The surface this nanobody covers is a largely hydrophobic patch, built from helices and bordered by a loop that carries an aspartate. It belongs to a bacterial DRBM domain-containing protein. Every structure and binding outcome here is computed, with no affinity measurement behind it.

Here is the target: MIRRLAGVLWALAQTLPDPERDPDLGPFCTYLRQKYGRHALDLSPEVWEEGLLELIAETIAEGWDRYGAPSAARDPEGEGYIASAEVGPETVLARGQTKREAYREARRAWVRRLLGG

And here is the starting nanobody: QVQLQESGGGLVQAGGSLRLSCKASGITFSSYFMTWYRQAPGKERELVALISSSGLTYTVDSVKGRFTISRDNVQNTVYLEMNNLKPEDTAVYYCNAFPIGSPLNYWGQGTQVTVSS

Co-folded model of the target and the binder:
Amino acid sequence: MIRRLAGVLWALAQTLPDPERDPDLGPFCTYLRQKYGRHALDLSPEVWEEGLLELIAETIAEGWDRYGAPSAARDPEGEGYIASAEVGPETVLARGQTKREAYREARRAWVRRLLGG
Amino acid sequence: QVQLQESGGGLVQAGGSLRLSCKASGITFSSYFMTWYRQAPGKERELVALISSSGLTYTVDSVKGRFTISRDNVQNTVYLEMNNLKPEDTAVYYCNAFPIGSPLNYWGQGTQVTVSS
Repeated sequence: MIRRLAGVLWALAQTLPDPERDPDLGPFCTYLRQKYGRHALDLSPEVWEEGLLELIAETIAEGWDRYGAPSAARDPEGEGYIASAEVGPETVLARGQTKREAYREARRAWVRRLLGG
Repeated sequence: QVQLQESGGGLVQAGGSLRLSCKASGITFSSYFMTWYRQAPGKERELVALISSSGLTYTVDSVKGRFTISRDNVQNTVYLEMNNLKPEDTAVYYCNAFPIGSPLNYWGQGTQVTVSS
């Protein structure tokens, strides 16, 4: 899905005389230039996909920084670990056999919630 | 609260036409890319058409010349006009709103389009 969208956005940008001035594509084209050091139109569709994924990840990471990183502890109800992360009044919980797995699953669950899904 | 509501689906004979609508609320509609996706039974959801806030459009090759995406920023509605429908166009059609630079995107519930031979 992200690859298809990135390719479509890249194709749309190729039709514009100055994509950085476009109200829809402009902010992303500026982001790409700042990140990769080249004008967005000089970047391949594959680089556009990478840039879109990185922007989404950075936005999610900023959300974690604002609300705090997950914490993990031994699961009192079983073997392994439980991780929690808070977003306002809500708590996201996830489990894993290791702290790293529990942490990763809490981050996945938070991302899924953030994306409406 | 963001809501996208599709309408206009139904049963139609091959060669026929339908016009899908998607009304948006709870977003600043004029700031969003609007996209139609479809999902046929047993297949992955695929992009069909996209329209920028300024009216720049993209349509996939399989429906190019038959489907037209448009938007009405006063009515907060995106349309998909489908002409010369084929049985292969049978799918649930989904409306999507996607703002570049945010991980948030929004989906409608879908509307069924069935094209009989």

At the start, the binder's framework meets target M1 and V8. Its CDR1 sets F33 against target L9, D24 and L25, while CDR2 hydrogen-bonds to that aspartate and covers target V8, L12 and L16. CDR3 reaches across target L5, L9, L25, F28, T59 and I60. Mutations are always in the binder, and each candidate is built from, and compared with, the best design so far.

We begin with Y58I in CDR2 and F98Y, G101S and L104V in CDR3, which together give a predicted loss. Originally Y58 lies against target V8 and L12, and F98 against target L5, while the other two positions make only glancing contact. The candidate cannot be placed reliably on the target, so its new contacts are unknown.

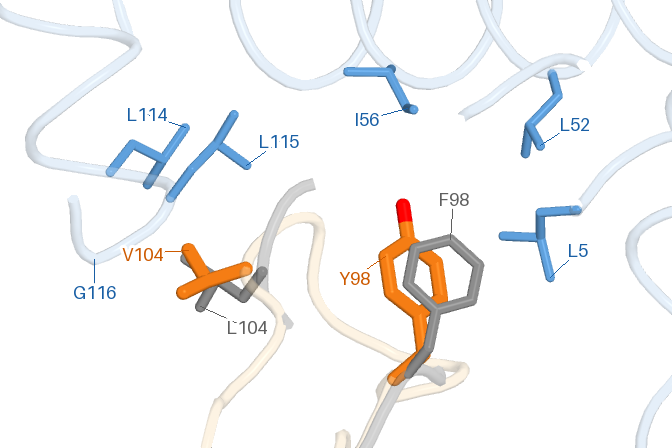
F98Y and L104V are laid onto the earlier pose near target L5, L52, L114 and L115, with old side chains gray, new ones orange and target residues blue. Dashes in these pictures mark polar contacts in a single prediction; a bond that most other predictions lack is treated as absent in the text.

P103G, in CDR3, is predicted to impair binding. The proline rests against target T59 and I60, and with glycine no dependable complex emerges. Losing the ring plausibly costs both nonpolar contact and loop stiffness.

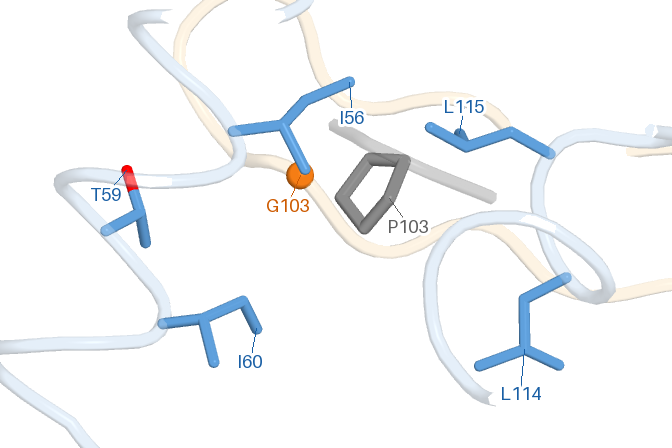
P103G is shown with target I56, T59 and I60.

Combining S31N in CDR1, L50F and S52V in CDR2, and F98Y brings a predicted loss. Beforehand, S31 has no stable partner, L50 skims the target's first helix, S52 meets target D24 and F98 meets target L5. The new arrangement is uncertain. Crowding or a hydroxyl beside leucine could be responsible, but we cannot separate them.

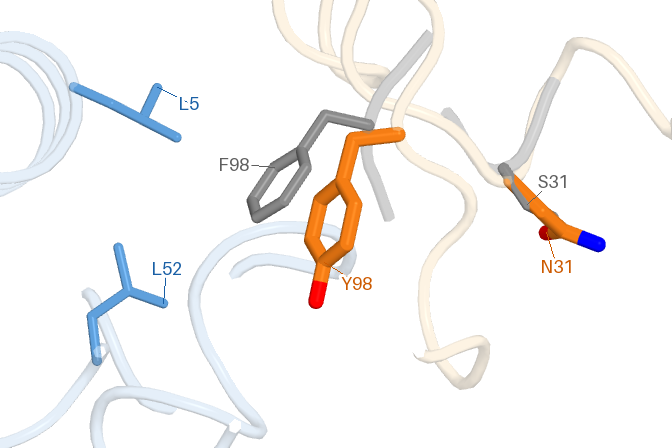
F98Y and S31N are overlaid on the earlier pose, with target L5 and L52.

With N105Q in CDR3, predicted binding is essentially unchanged. The longer amide trades a faint contact with target L115 for equally faint ones with target I2 and L114, suggesting a peripheral role. We keep the starting design.

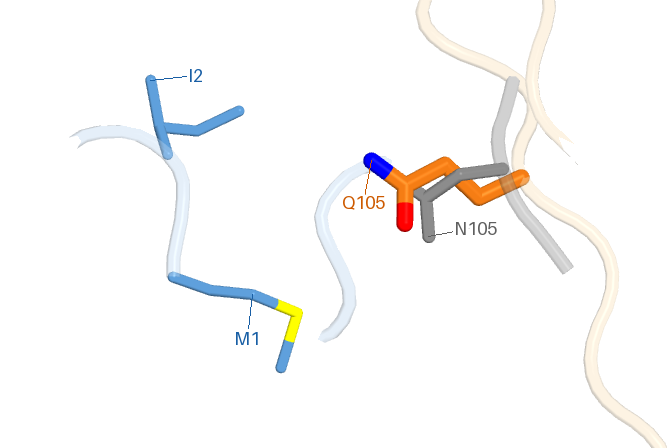
N105Q appears beside target M1 and I2.

S31N on its own makes no appreciable difference to the prediction. Neither side chain holds a lasting contact with the target. Elsewhere, binder P103 picks up target I56, with no evident benefit, and the mutation is left behind.

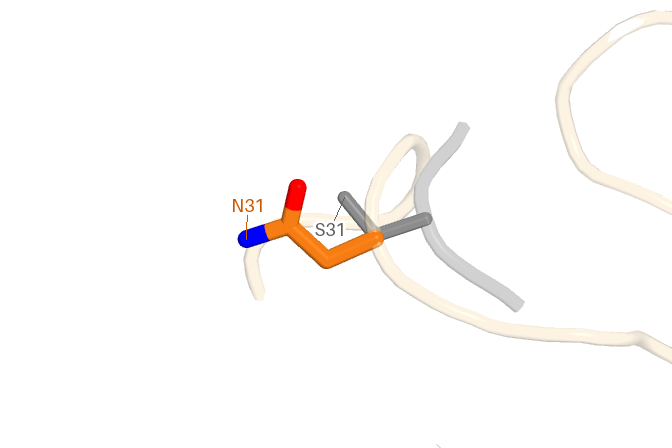
S31N is shown with no target residue close enough to draw.

Now take L56Q in CDR2 with I100F, L104T and N105W in CDR3: a predicted loss. L56 had covered target L12 and L16, I100 had met target L9, L25 and F28, and the other two had grazed target L115. No trustworthy placement remains. Glutamine may suit the leucines poorly, or the larger rings may not fit.

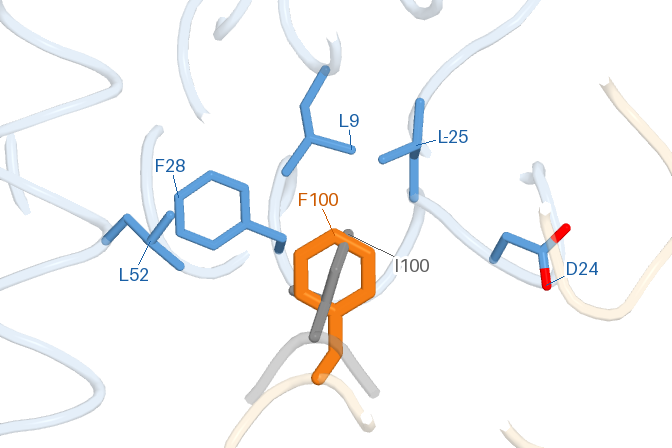
I100F is drawn among target L9, D24, L25, F28 and L52.

F98I alone is predicted to weaken binding. Phenylalanine lies against target L5, whereas the isoleucine candidate finds no convincing position. Both residues are hydrophobic, so the ring's reach or flat shape probably matters.

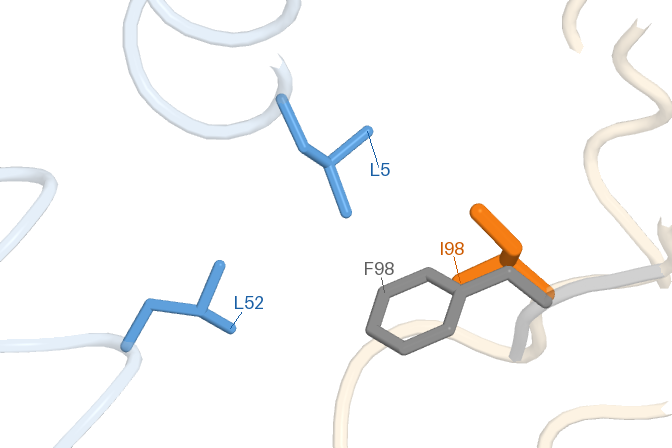
F98I is superimposed on the earlier pose beside target L5 and L52.

For L50Y, the result is a predicted loss. The leucine sits just within reach of target L5, V8, L9 and L12, and where tyrosine would sit is unresolved. A bulky ring with a polar tip may be too much for that nonpolar space.

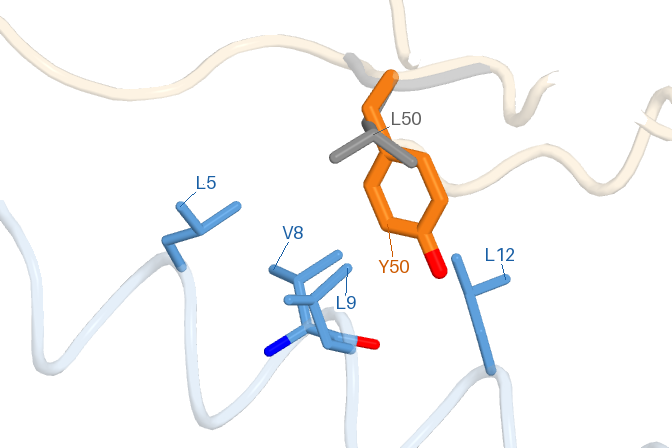
L50Y is laid onto the earlier pose, facing target L5, V8, L9 and L12.

L104G is predicted to impair binding. This leucine only brushes target L115, so its contact hardly explains why the candidate lacks a reliable binding geometry. Glycine might make CDR3 too flexible.

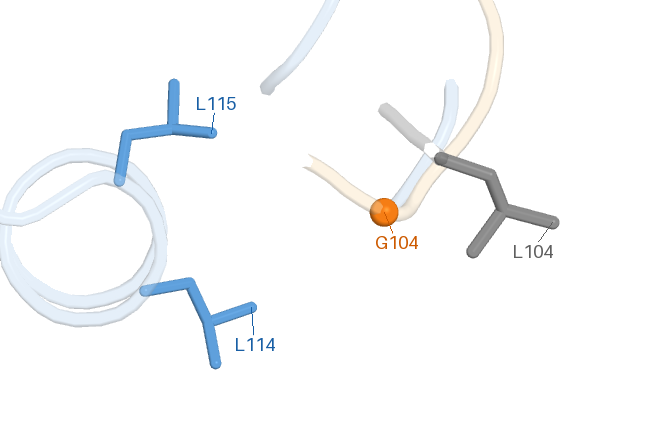
L104G is shown near target L114 and L115.

S53M and T57L in CDR2, joined by F98G and I100V, produce a predicted loss. S53 had formed hydrogen bonds with target D24, and T57 had lightly touched target L12. Methionine lacks serine's hydroxyl, while the CDR3 mutations remove material facing target L5, L9, L25 and F28. Any of these could matter, and the modelled complex is too uncertain to tell us which.

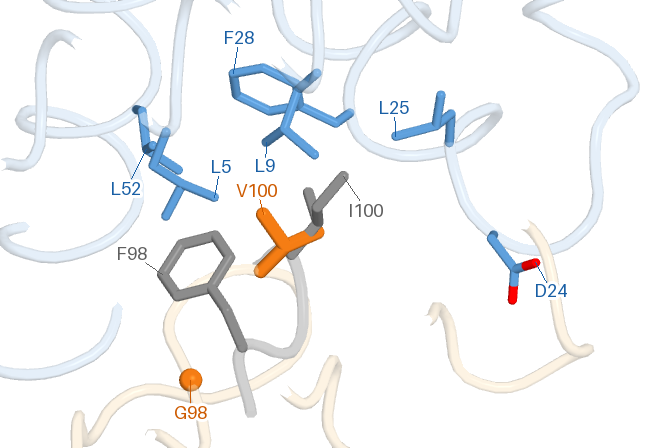
I100V and F98G appear with target L5, L9, L25 and F28.

P99I, in CDR3, gives a large predicted gain. Neither proline nor isoleucine consistently touches the target, so direct contact does not explain it. Replacing proline frees the backbone and restores an amide hydrogen, which may let the neighboring F98 and I100 settle more favorably. This becomes the best design so far.

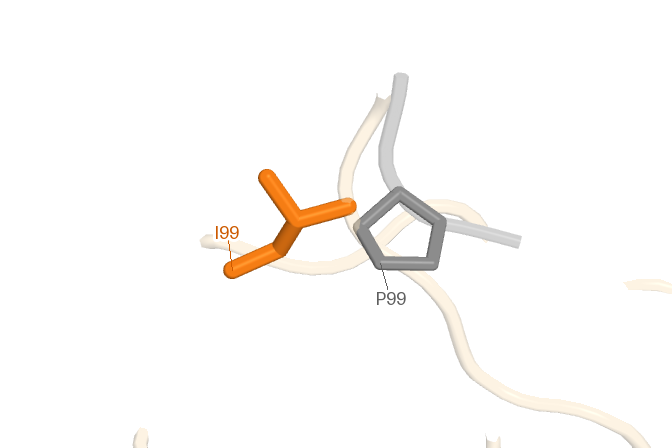
P99I is shown without target residues, none being near enough to draw.

On that background, F33M in CDR1, S54V and Y58F in CDR2, and N105Q are predicted to improve binding. M33 keeps the contacts with target L9 and D24. V54 gives up serine's hydrogen bonds to target D24 and leans on target P23. F58 retains target V8 and exchanges target L12 for A11, while position 105 still grazes target L115.

Elsewhere, binder I100 gains contact with target D24 and L25, and binder S52 loses its hydrogen bond and contact with that aspartate. Better nonpolar fit may outweigh the lost hydrogen bonds, though no single mutation can take the credit. All four are carried forward with P99I.

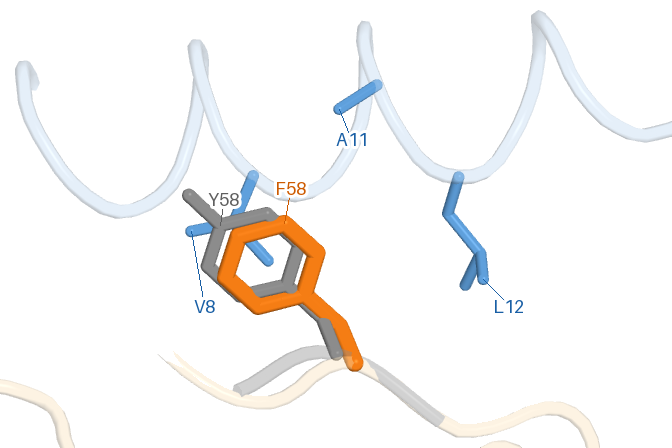
Y58F is drawn against target V8, A11 and L12.

With M33N we see a large predicted loss. Methionine had bridged target L9 and D24, and the asparagine candidate has no well-defined placement. Since both phenylalanine and methionine make these contacts, the position seems to need hydrophobic reach that a short amide lacks.

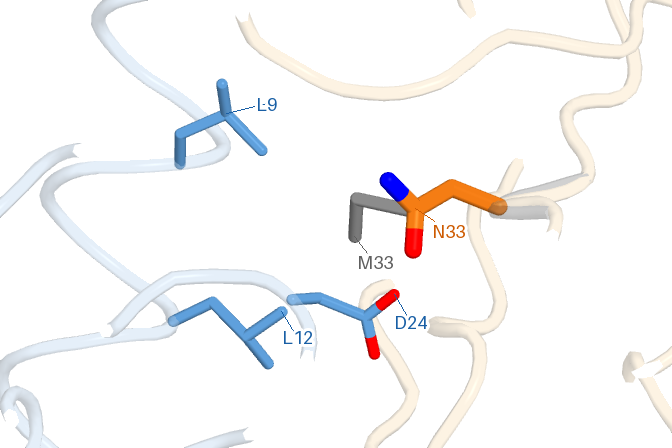
M33N is overlaid on the earlier pose near target L9, L12 and D24.

Together, S53H, V54N, I100V and Q105I are predicted to impair binding sharply. H53 keeps the hydrogen bonds to target D24 and adds target P23, but N54 only skims the loop where valine rested. V100 loses target D24 while retaining its hydrophobic partners, and binder F58 loses target A11. Meanwhile, I105 settles against target L114 and L115, and binder W107 gains a hydrogen bond to the former's backbone and contact with the latter. These mixed changes do not readily explain so large a drop, and they remind us that new contacts need not improve a design.

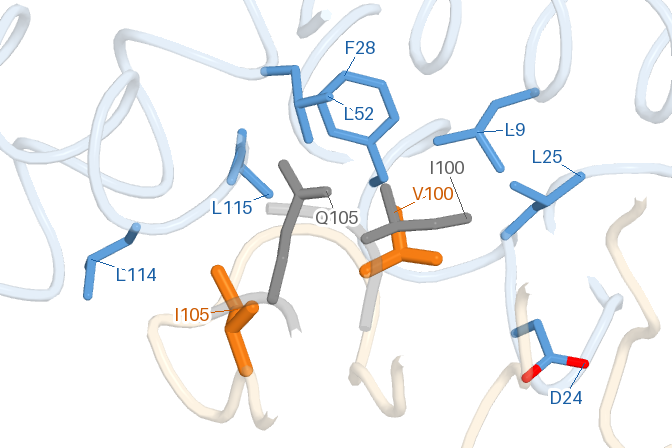
I100V and Q105I are shown with target L9, L25, F28, L114 and L115.

A candidate carrying L50A, L56M, G101Y and L104F shows a large predicted loss. In the best design so far, L50 meets target V8, L56 covers target L12 and L16, G101 makes a backbone hydrogen bond to target T59, and L104 brushes target L114. The replacements cannot be located with confidence. Tyrosine might obstruct the close approach glycine allows, or alanine might leave a gap.

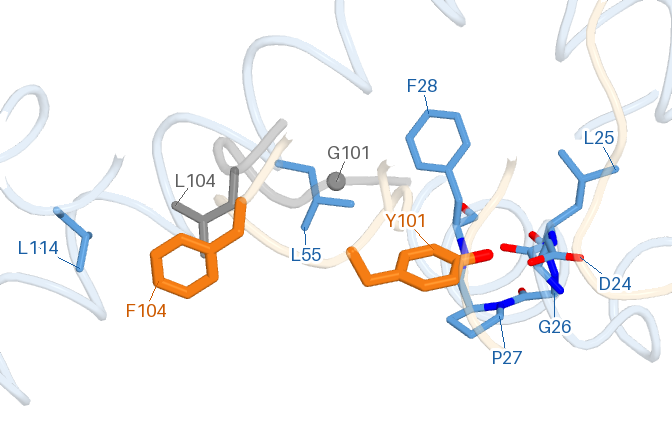
G101Y and L104F are laid onto the earlier pose near target L25, F28, L55 and L114.

S53Y, L56F, F58L and I100V are predicted to weaken binding greatly. The original CDR2 residues engage target D24, L12, L16, V8 and A11, while I100 spans target L9, D24, L25 and F28. No credible complex is found after the swap. Reshaping so many contacts may spoil the fit, and although I100V recurs in predicted losses, it is never tested alone.

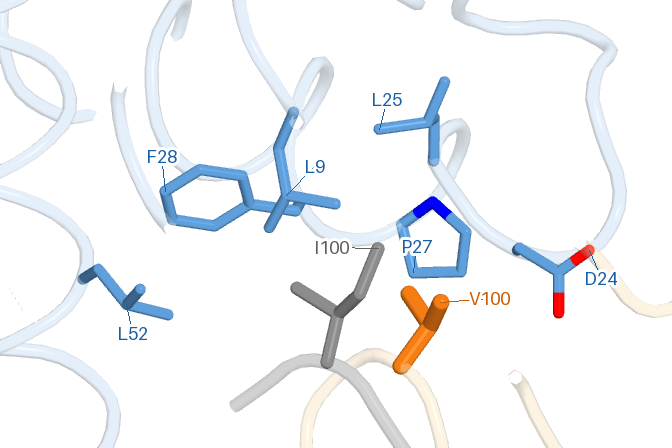
I100V is superimposed on the earlier pose among target L9, D24, L25 and F28.

The best design overall therefore carries F33M, S54V, Y58F, P99I and N105Q. It represents a large predicted gain over the start, with moderate confidence in its modelled interface.

Here is its sequence: QVQLQESGGGLVQAGGSLRLSCKASGITFSSYMMTWYRQAPGKERELVALISSVGLTFTVDSVKGRFTISRDNVQNTVYLEMNNLKPEDTAVYYCNAFIIGSPLQYWGQGTQVTVSS

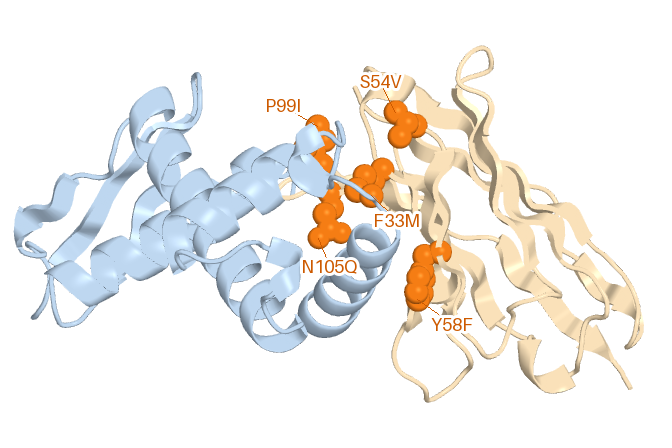
The whole final complex shows the target in pale blue and the binder in pale orange, with side chains that differ from the start as orange spheres.

So what does this target want? The predictions favor a closely fitted nonpolar face: methionine or phenylalanine at binder position 33 against target L9, leucines at 50 and 56 and an aromatic ring at 58 along the first helix, and phenylalanine at 98 against target L5. The favored design also keeps I100 against target L9, L25 and F28, G101 and P103 beside target T59, and framework Y37, R45 and W107 around target M1. At the target's loop, binder S53 supplies hydrogen bonds to D24, and binder V54 meets P23.

Behind that face, the predictions strongly prefer isoleucine to proline at 99, even without direct contact. They argue against a short polar residue at 33, tyrosine at 50, isoleucine at 98, and glycine at 103 or 104. Hydrophobic character appears to help here only when side-chain shape and loop geometry also fit.